Q: A tryptophan sits in a helix of Streptomyces barstar, the barnase inhibitor, at the site this nanobody is modelled against. What surrounds it?

The target is: MTEPAPHRLDLTGVRDRDALLRRCAEDLGFPDYFGHNWDALDDCLRDLMWWGEPPAVGWVIAVRGWDELCRELPESARVLGEILADAATHWRNQGVPLTVTLDDDEPRPHH

The starting nanobody is: DVQLVESGGGLVQPGGSLRLSCAASGFSISKYLMGWFRQAPGKEREFIGAIFVSIDRTYYEVSEKGRFTISRDNSKNTLYLQMNSLRPEDTAVYYCAATRTLLPGGEYDYWGQGTLVTVSS

Modelled complex:
Amino acid sequence: MTEPAPHRLDLTGVRDRDALLRRCAEDLGFPDYFGHNWDALDDCLRDLMWWGEPPAVGWVIAVRGWDELCRELPESARVLGEILADAATHWRNQGVPLTVTLDDDEPRPHH
Amino acid sequence: DVQLVESGGGLVQPGGSLRLSCAASGFSISKYLMGWFRQAPGKEREFIGAIFVSIDRTYYEVSEKGRFTISRDNSKNTLYLQMNSLRPEDTAVYYCAATRTLLPGGEYDYWGQGTLVTVSS
Repeated sequence: MTEPAPHRLDLTGVRDRDALLRRCAEDLGFPDYFGHNWDALDDCLRDLMWWGEPPAVGWVIAVRGWDELCRELPESARVLGEILADAATHWRNQGVPLTVTLDDDEPRPHH
Repeated sequence: DVQLVESGGGLVQPGGSLRLSCAASGFSISKYLMGWFRQAPGKEREFIGAIFVSIDRTYYEVSEKGRFTISRDNSKNTLYLQMNSLRPEDTAVYYCAATRTLLPGGEYDYWGQGTLVTVSS
């Protein structure tokens, strides 16, 4: 059985708001009409029609680099975090789970 | 060594107030979605609310109508639940929980042992 792959959002190295919005569009496959602003991001995450039919277990967005984003762009991290959490709630209310995970720095084994 | 320890529960009369605490160790609450849940005898566990600490955003189950307030103190690595206008139906074991998943009423990774709140005349 093949589980659906997560939609990966890699925020490492992002240094400004415009780069953040571009990375979201690139990694999450937003359509060409994406307006590259916060309202457009919110709208896209509430739509997701270009992702096709949701899998039975729902969709997953796996976010890398969250702690770095909070250090480097705290205001943008606040807005993005609110939008992601609101999207997850929106989709749950539609009966389609959207799971957004923050991939933490996990301890690495020492050899 | 991740641990969540709730305290502050007890017996209170209807209309009273309590403040619950949840002391976290082994991780920083500033990196987590921190939540409060409760479970009354014979009932399913119920979401109360959560705080996404890194962005200081709170989420509440609508049915609570503002009687409960979540706060935290990052320097003490501690989460709080202020409960006002308590009713007998608020009698339950109250749990704090932590997750790296951004769904306030969803599944949580770490759980405390709970603290009992009894609202009775």

A: That is the target's Trp66, in a site of helices and a strand where nonpolar surface mixes with charges such as Asp67, Glu82 and Arg92. The complexes are computer models, and the outcomes are predicted from them rather than measured. Numbering is sequential along each chain, without an antibody scheme.

Q: Each step changes the parent, meaning the best binder so far. The first swap is Arg57 to Gly in CDR2, where the arginine rests against the target's Glu82. What happens?

A: Predicted binding is much weaker. Gly57 makes no lasting contact, the nanobody shifts, and its Ser54 loses a hydrogen bond to target Trp66. The long, positive side chain probably helps position the loop.

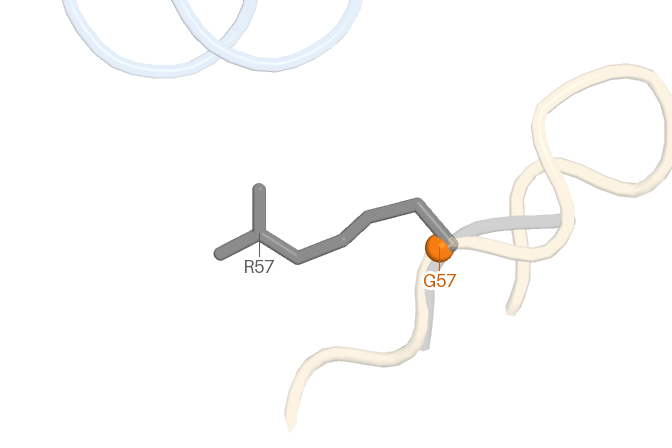
Arg57 to Gly, with the old binder overlaid on the new pose: old side chains are gray, new ones orange and target residues blue, though none is near enough to appear here. The close-ups each come from a single predicted structure, whose polar contacts are dashed; a bond that most other predictions lack is treated as absent in the text.

Q: What about Phe52 to Asn with Ser54 to Gly? In CDR2, the ring touches target Trp66, Gly81 and Leu102, and the serine hydrogen-bonds to Trp66.

A: The pair is expected to reduce affinity. Neither replacement keeps a stable contact, and the binder moves. Losing the nonpolar ring, the hydroxyl or both could be responsible.

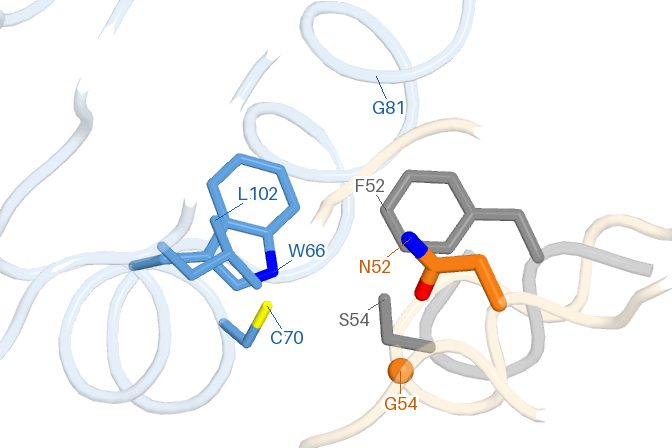
Phe52 to Asn and Ser54 to Gly, beside target Trp66, Cys70, Gly81 and Leu102.

Q: And Lys31 to Tyr with Gly105 to Gln? The CDR1 lysine forms a salt bridge with target Asp67, while the CDR3 glycine's backbone hydrogen-bonds to target Arg92.

A: Predicted affinity is lower. Tyr31 still lies against Asp67 but has no charge to pair with it, and Gln105 only grazes Arg92. Either lost polar interaction may matter.

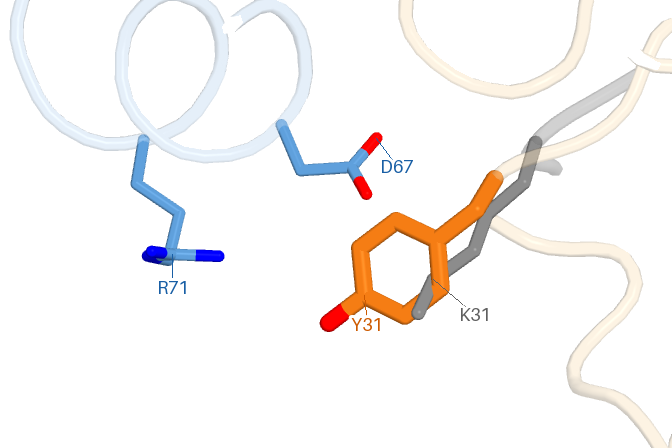
Lys31 to Tyr, near target Asp67 and Arg71.

Q: Next is Ile55 to Asn with Gly105 to Ala. The CDR2 isoleucine nestles against target Trp66, Arg78 and Gly81, and the glycine bonds to Arg92.

A: This is expected to be a much weaker binder. It has no reliable placement on the target. A polar amide may suit the isoleucine's niche poorly, but the alanine could contribute too.

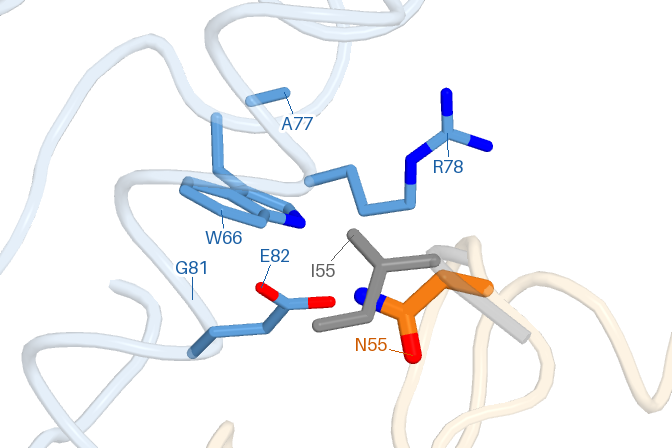
Ile55 to Asn, among target Trp66, Arg78, Gly81 and Glu82.

Q: What of Ser54 to Arg with Ile55 to Phe, changing two neighbours that both contact target Trp66?

A: Predicted binding is far weaker. Arg54 meets target Cys70, without the serine's hydrogen bond, and Phe55 lies against target Trp66, Ala77 and Arg78. Both make contact, but the added bulk may fit less well.

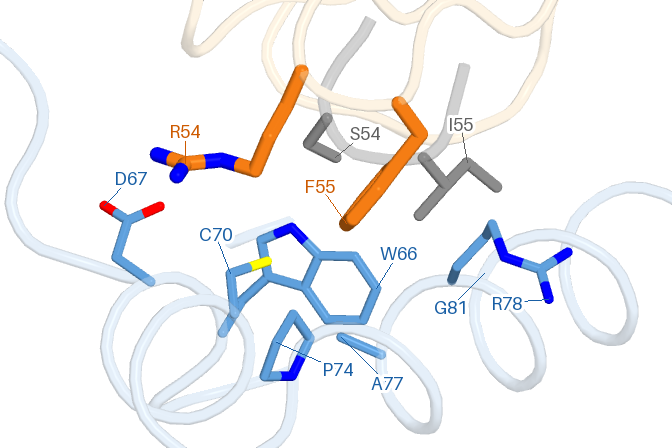
Ser54 to Arg and Ile55 to Phe, with target Trp66, Cys70, Ala77 and Arg78.

Q: How about Arg57 to Ser with Gly105 to Asn, where the old residues touch target Glu82 and Arg92 respectively?

A: These swaps are expected to reduce affinity. Ser57 hydrogen-bonds to Glu82, Asn105 hardly reaches Arg92, and the binder's Lys31 loses its salt bridge. A short, neutral serine may be an incomplete substitute for arginine, though its effect is not isolated.

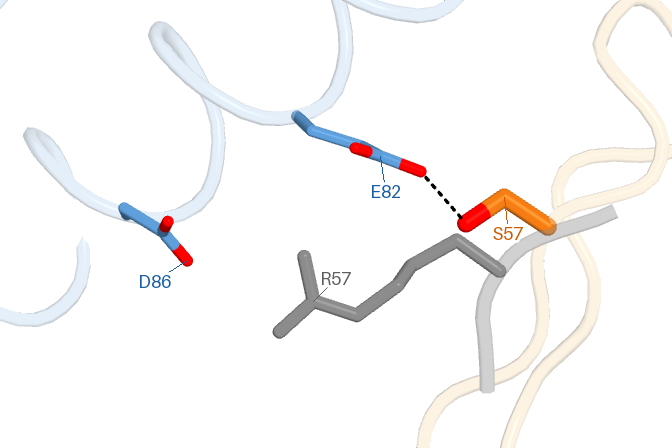
Arg57 to Ser, near target Glu82 and Asp86.

Q: Suppose the swap is Ile55 to Arg alone, at the contact with target Trp66, Arg78 and Gly81?

A: Predicted affinity is much lower, and no convincing bound arrangement emerges. A long, charged side chain probably fits this nonpolar contact badly, especially beside the positive Arg78.

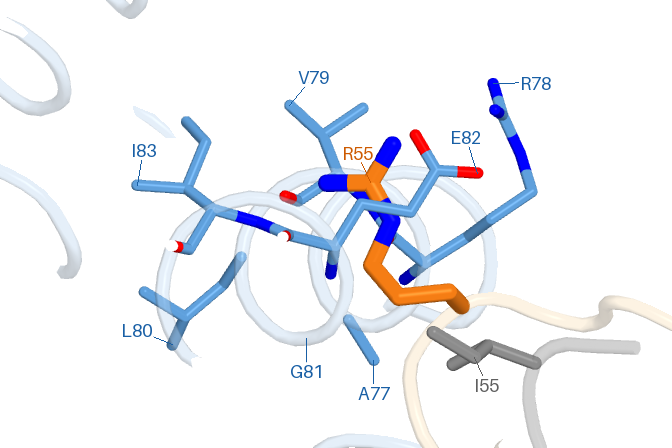
Ile55 to Arg, overlaid on the parent's pose near target Ala77, Arg78, Gly81 and Glu82.

Q: And Phe52 to Ile with Gly105 to Ala? The ring touches target Trp66, Gly81 and Leu102, and the glycine bonds to Arg92.

A: That design is expected to be a much weaker binder. Neither new residue stays in contact, and the nanobody shifts. Isoleucine's branch close to the backbone may fit poorly, or alanine may alter the shape of CDR3.

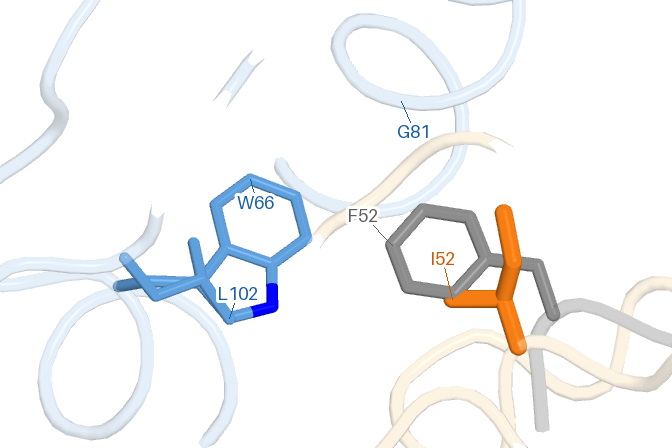
Phe52 to Ile, beside target Trp66, Gly81 and Leu102.

Q: What about Tyr32 to Val with Arg100 to Leu? The CDR1 tyrosine has no persistent target contact. The CDR3 arginine pairs backbones with target Leu102 and forms a salt bridge with target Glu106.

A: Predicted binding is much weaker, with placement too uncertain to read contacts. Removing a positive charge near acidic residues is a plausible cause, although the tyrosine might also support the binder's loops.

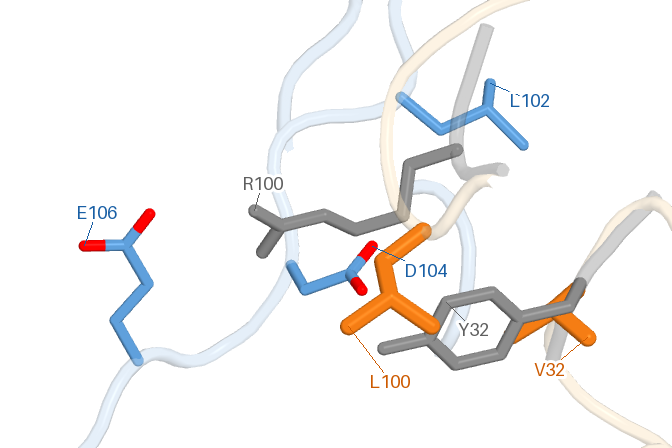
Tyr32 to Val and Arg100 to Leu, overlaid on the parent's pose with target Leu102, Asp104 and Glu106.

Q: Then Arg100 to Glu by itself, at the same contacts with target Leu102 and Glu106?

A: It is expected to reduce affinity sharply, and the binder finds no dependable position. Glutamate could in principle make the same backbone bond, so repulsion from the target's acidic side chains is the likely problem.

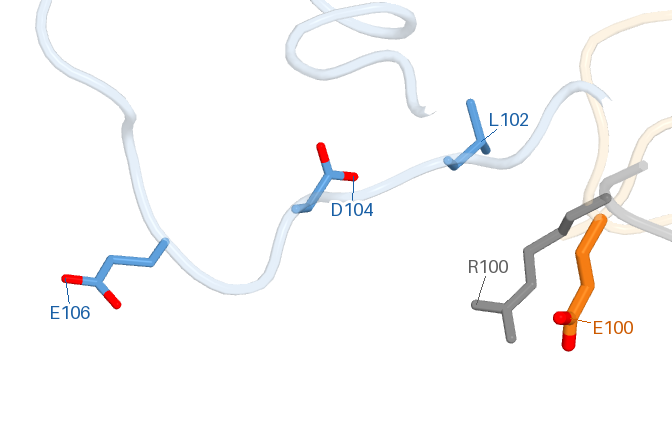
Arg100 to Glu, near target Leu102, Asp104 and Glu106.

Q: How does Phe52 to Tyr fare with Ile55 to Val? Both old residues touch target Trp66 and Gly81.

A: Predicted affinity is far lower, with no trustworthy placement. Adding one hydroxyl and removing one carbon are small changes, suggesting a close fit at one or both positions.

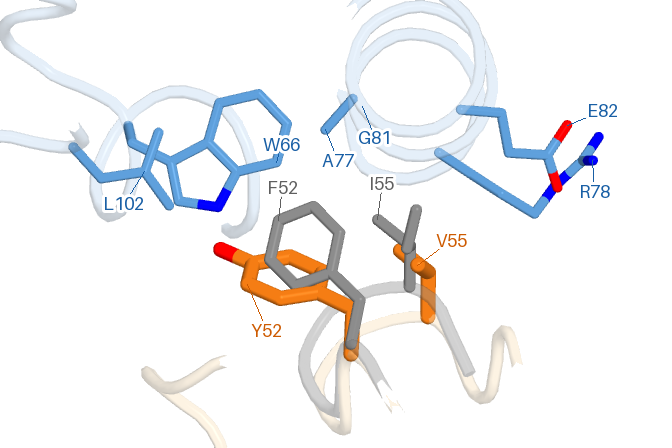
Phe52 to Tyr and Ile55 to Val, overlaid on the parent's pose with target Trp66, Arg78, Gly81 and Leu102.

Q: Next come Leu103 to Asn and Gly105 to Ser in CDR3. The leucine leans on target Ala88 and Arg92, and the glycine bonds to Arg92.

A: Predicted binding is stronger, and this design replaces the start as the parent. Asn103 hydrogen-bonds to the backbone of target Leu98 and Val100 and touches Thr99, while Ser105 only brushes Arg92. The binder's Arg100 moves its salt bridge from target Glu106 to Asp67. An amide suits the exposed backbone of a strand, which may explain the gain, though the swaps come together.

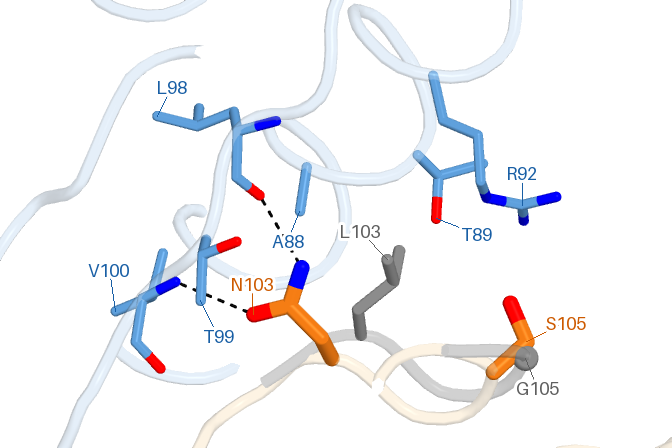
Leu103 to Asn and Gly105 to Ser, with target Ala88, Arg92, Leu98, Thr99 and Val100.

Q: What about Ile55 to Thr with Arg100 to Glu? The isoleucine touches target Trp66, Arg78 and Gly81, and the arginine now engages target Asp67 and Leu102.

A: This is expected to be a far weaker binder, and its position is unresolved. The charge reversal, already unfavorable alone, may be enough, so the threonine's share is unknown.

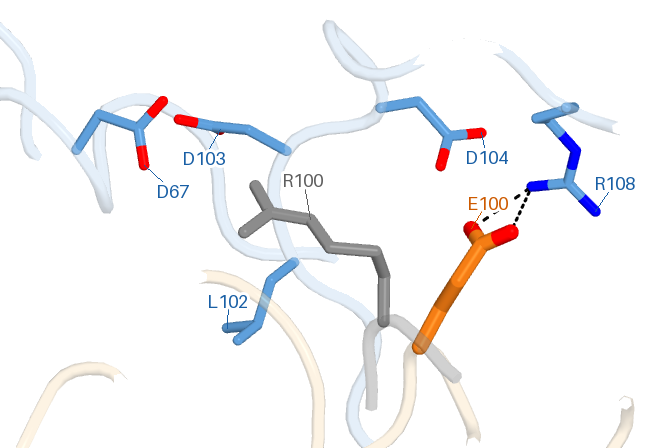
Arg100 to Glu, near target Asp67, Leu102, Asp103 and Asp104.

Q: And Leu33 to Ala with Ser105 to Asp? The CDR1 leucine makes no lasting target contact, and the serine just grazes target Arg92.

A: The pair is expected to enhance affinity, and both swaps join the parent. Asp105 rests against Arg92 and forms a salt bridge with it, a likely source of the gain. Ala33 stays off the target but might act indirectly, since the binder's Phe52 leaves target Trp66 and Leu102 for Ala85.

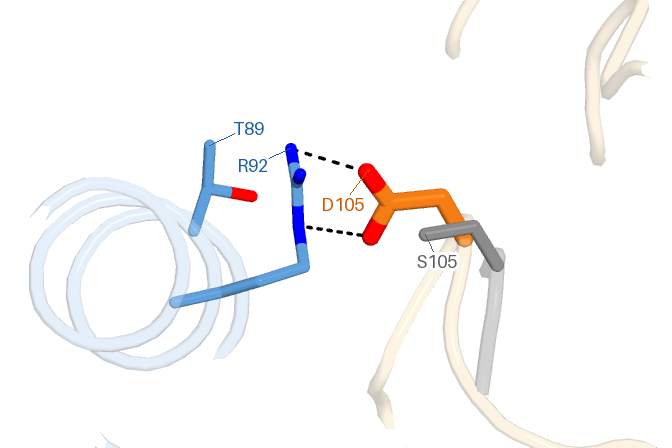
Ser105 to Asp, beside target Thr89 and Arg92.

Q: What does Phe52 to Leu do, now that the ring lies on target Ala85?

A: Predicted affinity is higher, making this the new parent. Leu52 only skims Ala85, while the binder's Lys31 regains its salt bridge with target Asp67. Leucine's own contacts do not explain the gain, though its shape may let neighbouring loops settle better in this parent.

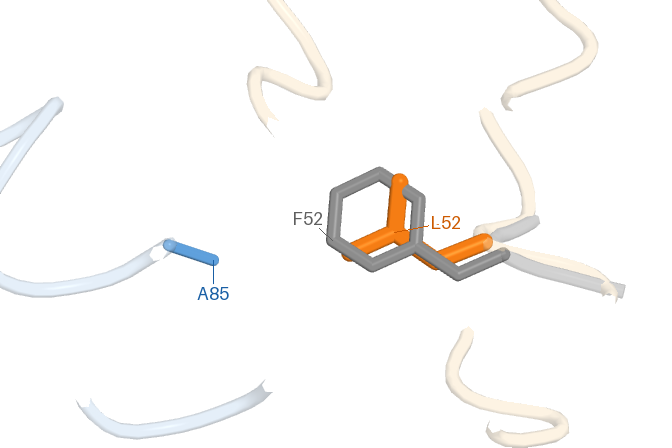
Phe52 to Leu, beside target Ala85.

Q: And Ile55 to Lys, where the isoleucine now touches target Trp66, Arg78, Gly81 and Glu82?

A: Predicted binding is much weaker. Lys55 holds no stable contact, and the binder's Ser54 and Arg57 lose their bonds to target Trp66 and Glu82 respectively. The isoleucine's snug nonpolar fit probably anchors this loop.

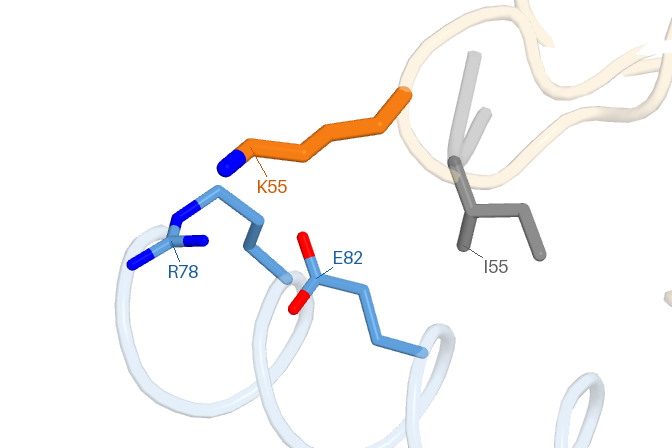
Ile55 to Lys, with the old binder overlaid on the new pose near target Arg78 and Glu82.

Q: What of Tyr59 to Lys with Asp105 to Asn? The CDR2 tyrosine lightly contacts target Glu82, Ala85 and Asp86, and the aspartate pairs with target Arg92.

A: Predicted affinity is about the same, so the parent stays. Lys59 forms a salt bridge with Asp86, while Asn105 trades the salt bridge with Arg92 for a backbone hydrogen bond. A gain and a loss may cancel.

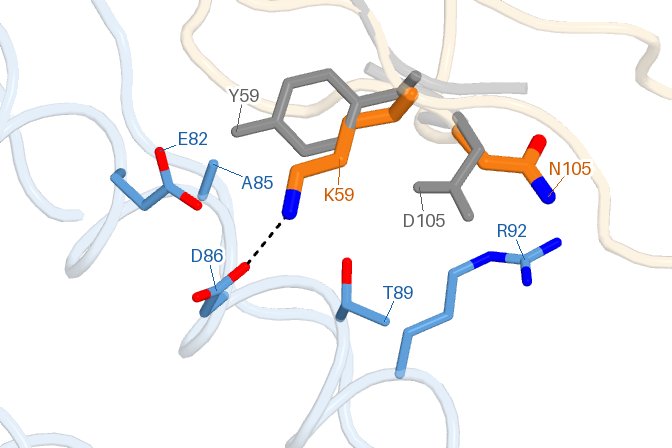
Tyr59 to Lys and Asp105 to Asn, with target Glu82, Ala85, Asp86 and Arg92.

Q: How about Lys31 to Ala with Asp105 to Tyr? The old residues form salt bridges with target Asp67 and Arg92 respectively.

A: They are expected to reduce affinity greatly. Ala31 scarcely reaches the target, and Tyr105 lies against target Thr89 and Arg92. Both salt bridges disappear, as does the bond from the binder's Asn103 to target Val100, and the ring's contacts probably cannot compensate.

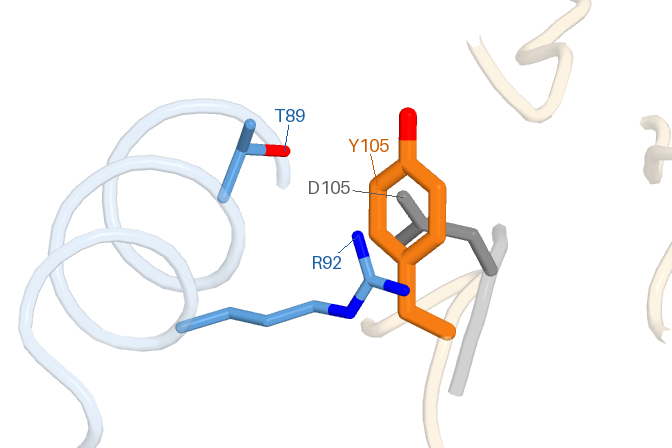
Asp105 to Tyr, beside target Thr89 and Arg92.

Q: Which design comes out best overall?

A: The one carrying Leu33 to Ala, Phe52 to Leu, Leu103 to Asn and Gly105 to Asp. Its predicted binding is much stronger than the start's, and its interface is modelled with confidence.

Its sequence is: DVQLVESGGGLVQPGGSLRLSCAASGFSISKYAMGWFRQAPGKEREFIGAILVSIDRTYYEVSEKGRFTISRDNSKNTLYLQMNSLRPEDTAVYYCAATRTLNPDGEYDYWGQGTLVTVSS

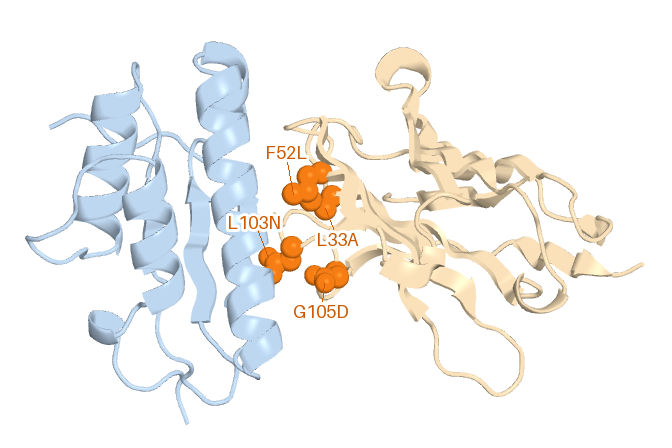
The whole final complex, with the target pale blue, the binder pale orange and the side chains that differ from the start as orange spheres.

Q: So what does this target want from a binder?

A: The predictions favor a CDR3 that pairs with the target's strand. The binder's Arg100 and Leu102 make backbone bonds to target Leu102 and Val100 respectively, with the binder's leucine nestled against target Trp66 and Leu84. An amide at binder position 103 adds further bonds to that strand.

On the helices, they favor the binder's nonpolar Ile55 and its Ser54 hydroxyl beside target Trp66, with leucine at binder position 52 in the final setting. They also favor complementary charges: binder Lys31 and Arg100 facing target Asp67, Arg57 facing Glu82, and Asp105 facing Arg92, although Asn105 with Lys59 does about as well.

The swaps most clearly disfavored are a long, positive side chain at binder position 55, a negative one at 100, and glycine at 57. Other replacements of Ile55, and those of Lys31 and Ser54, also fare poorly, but always alongside a second swap.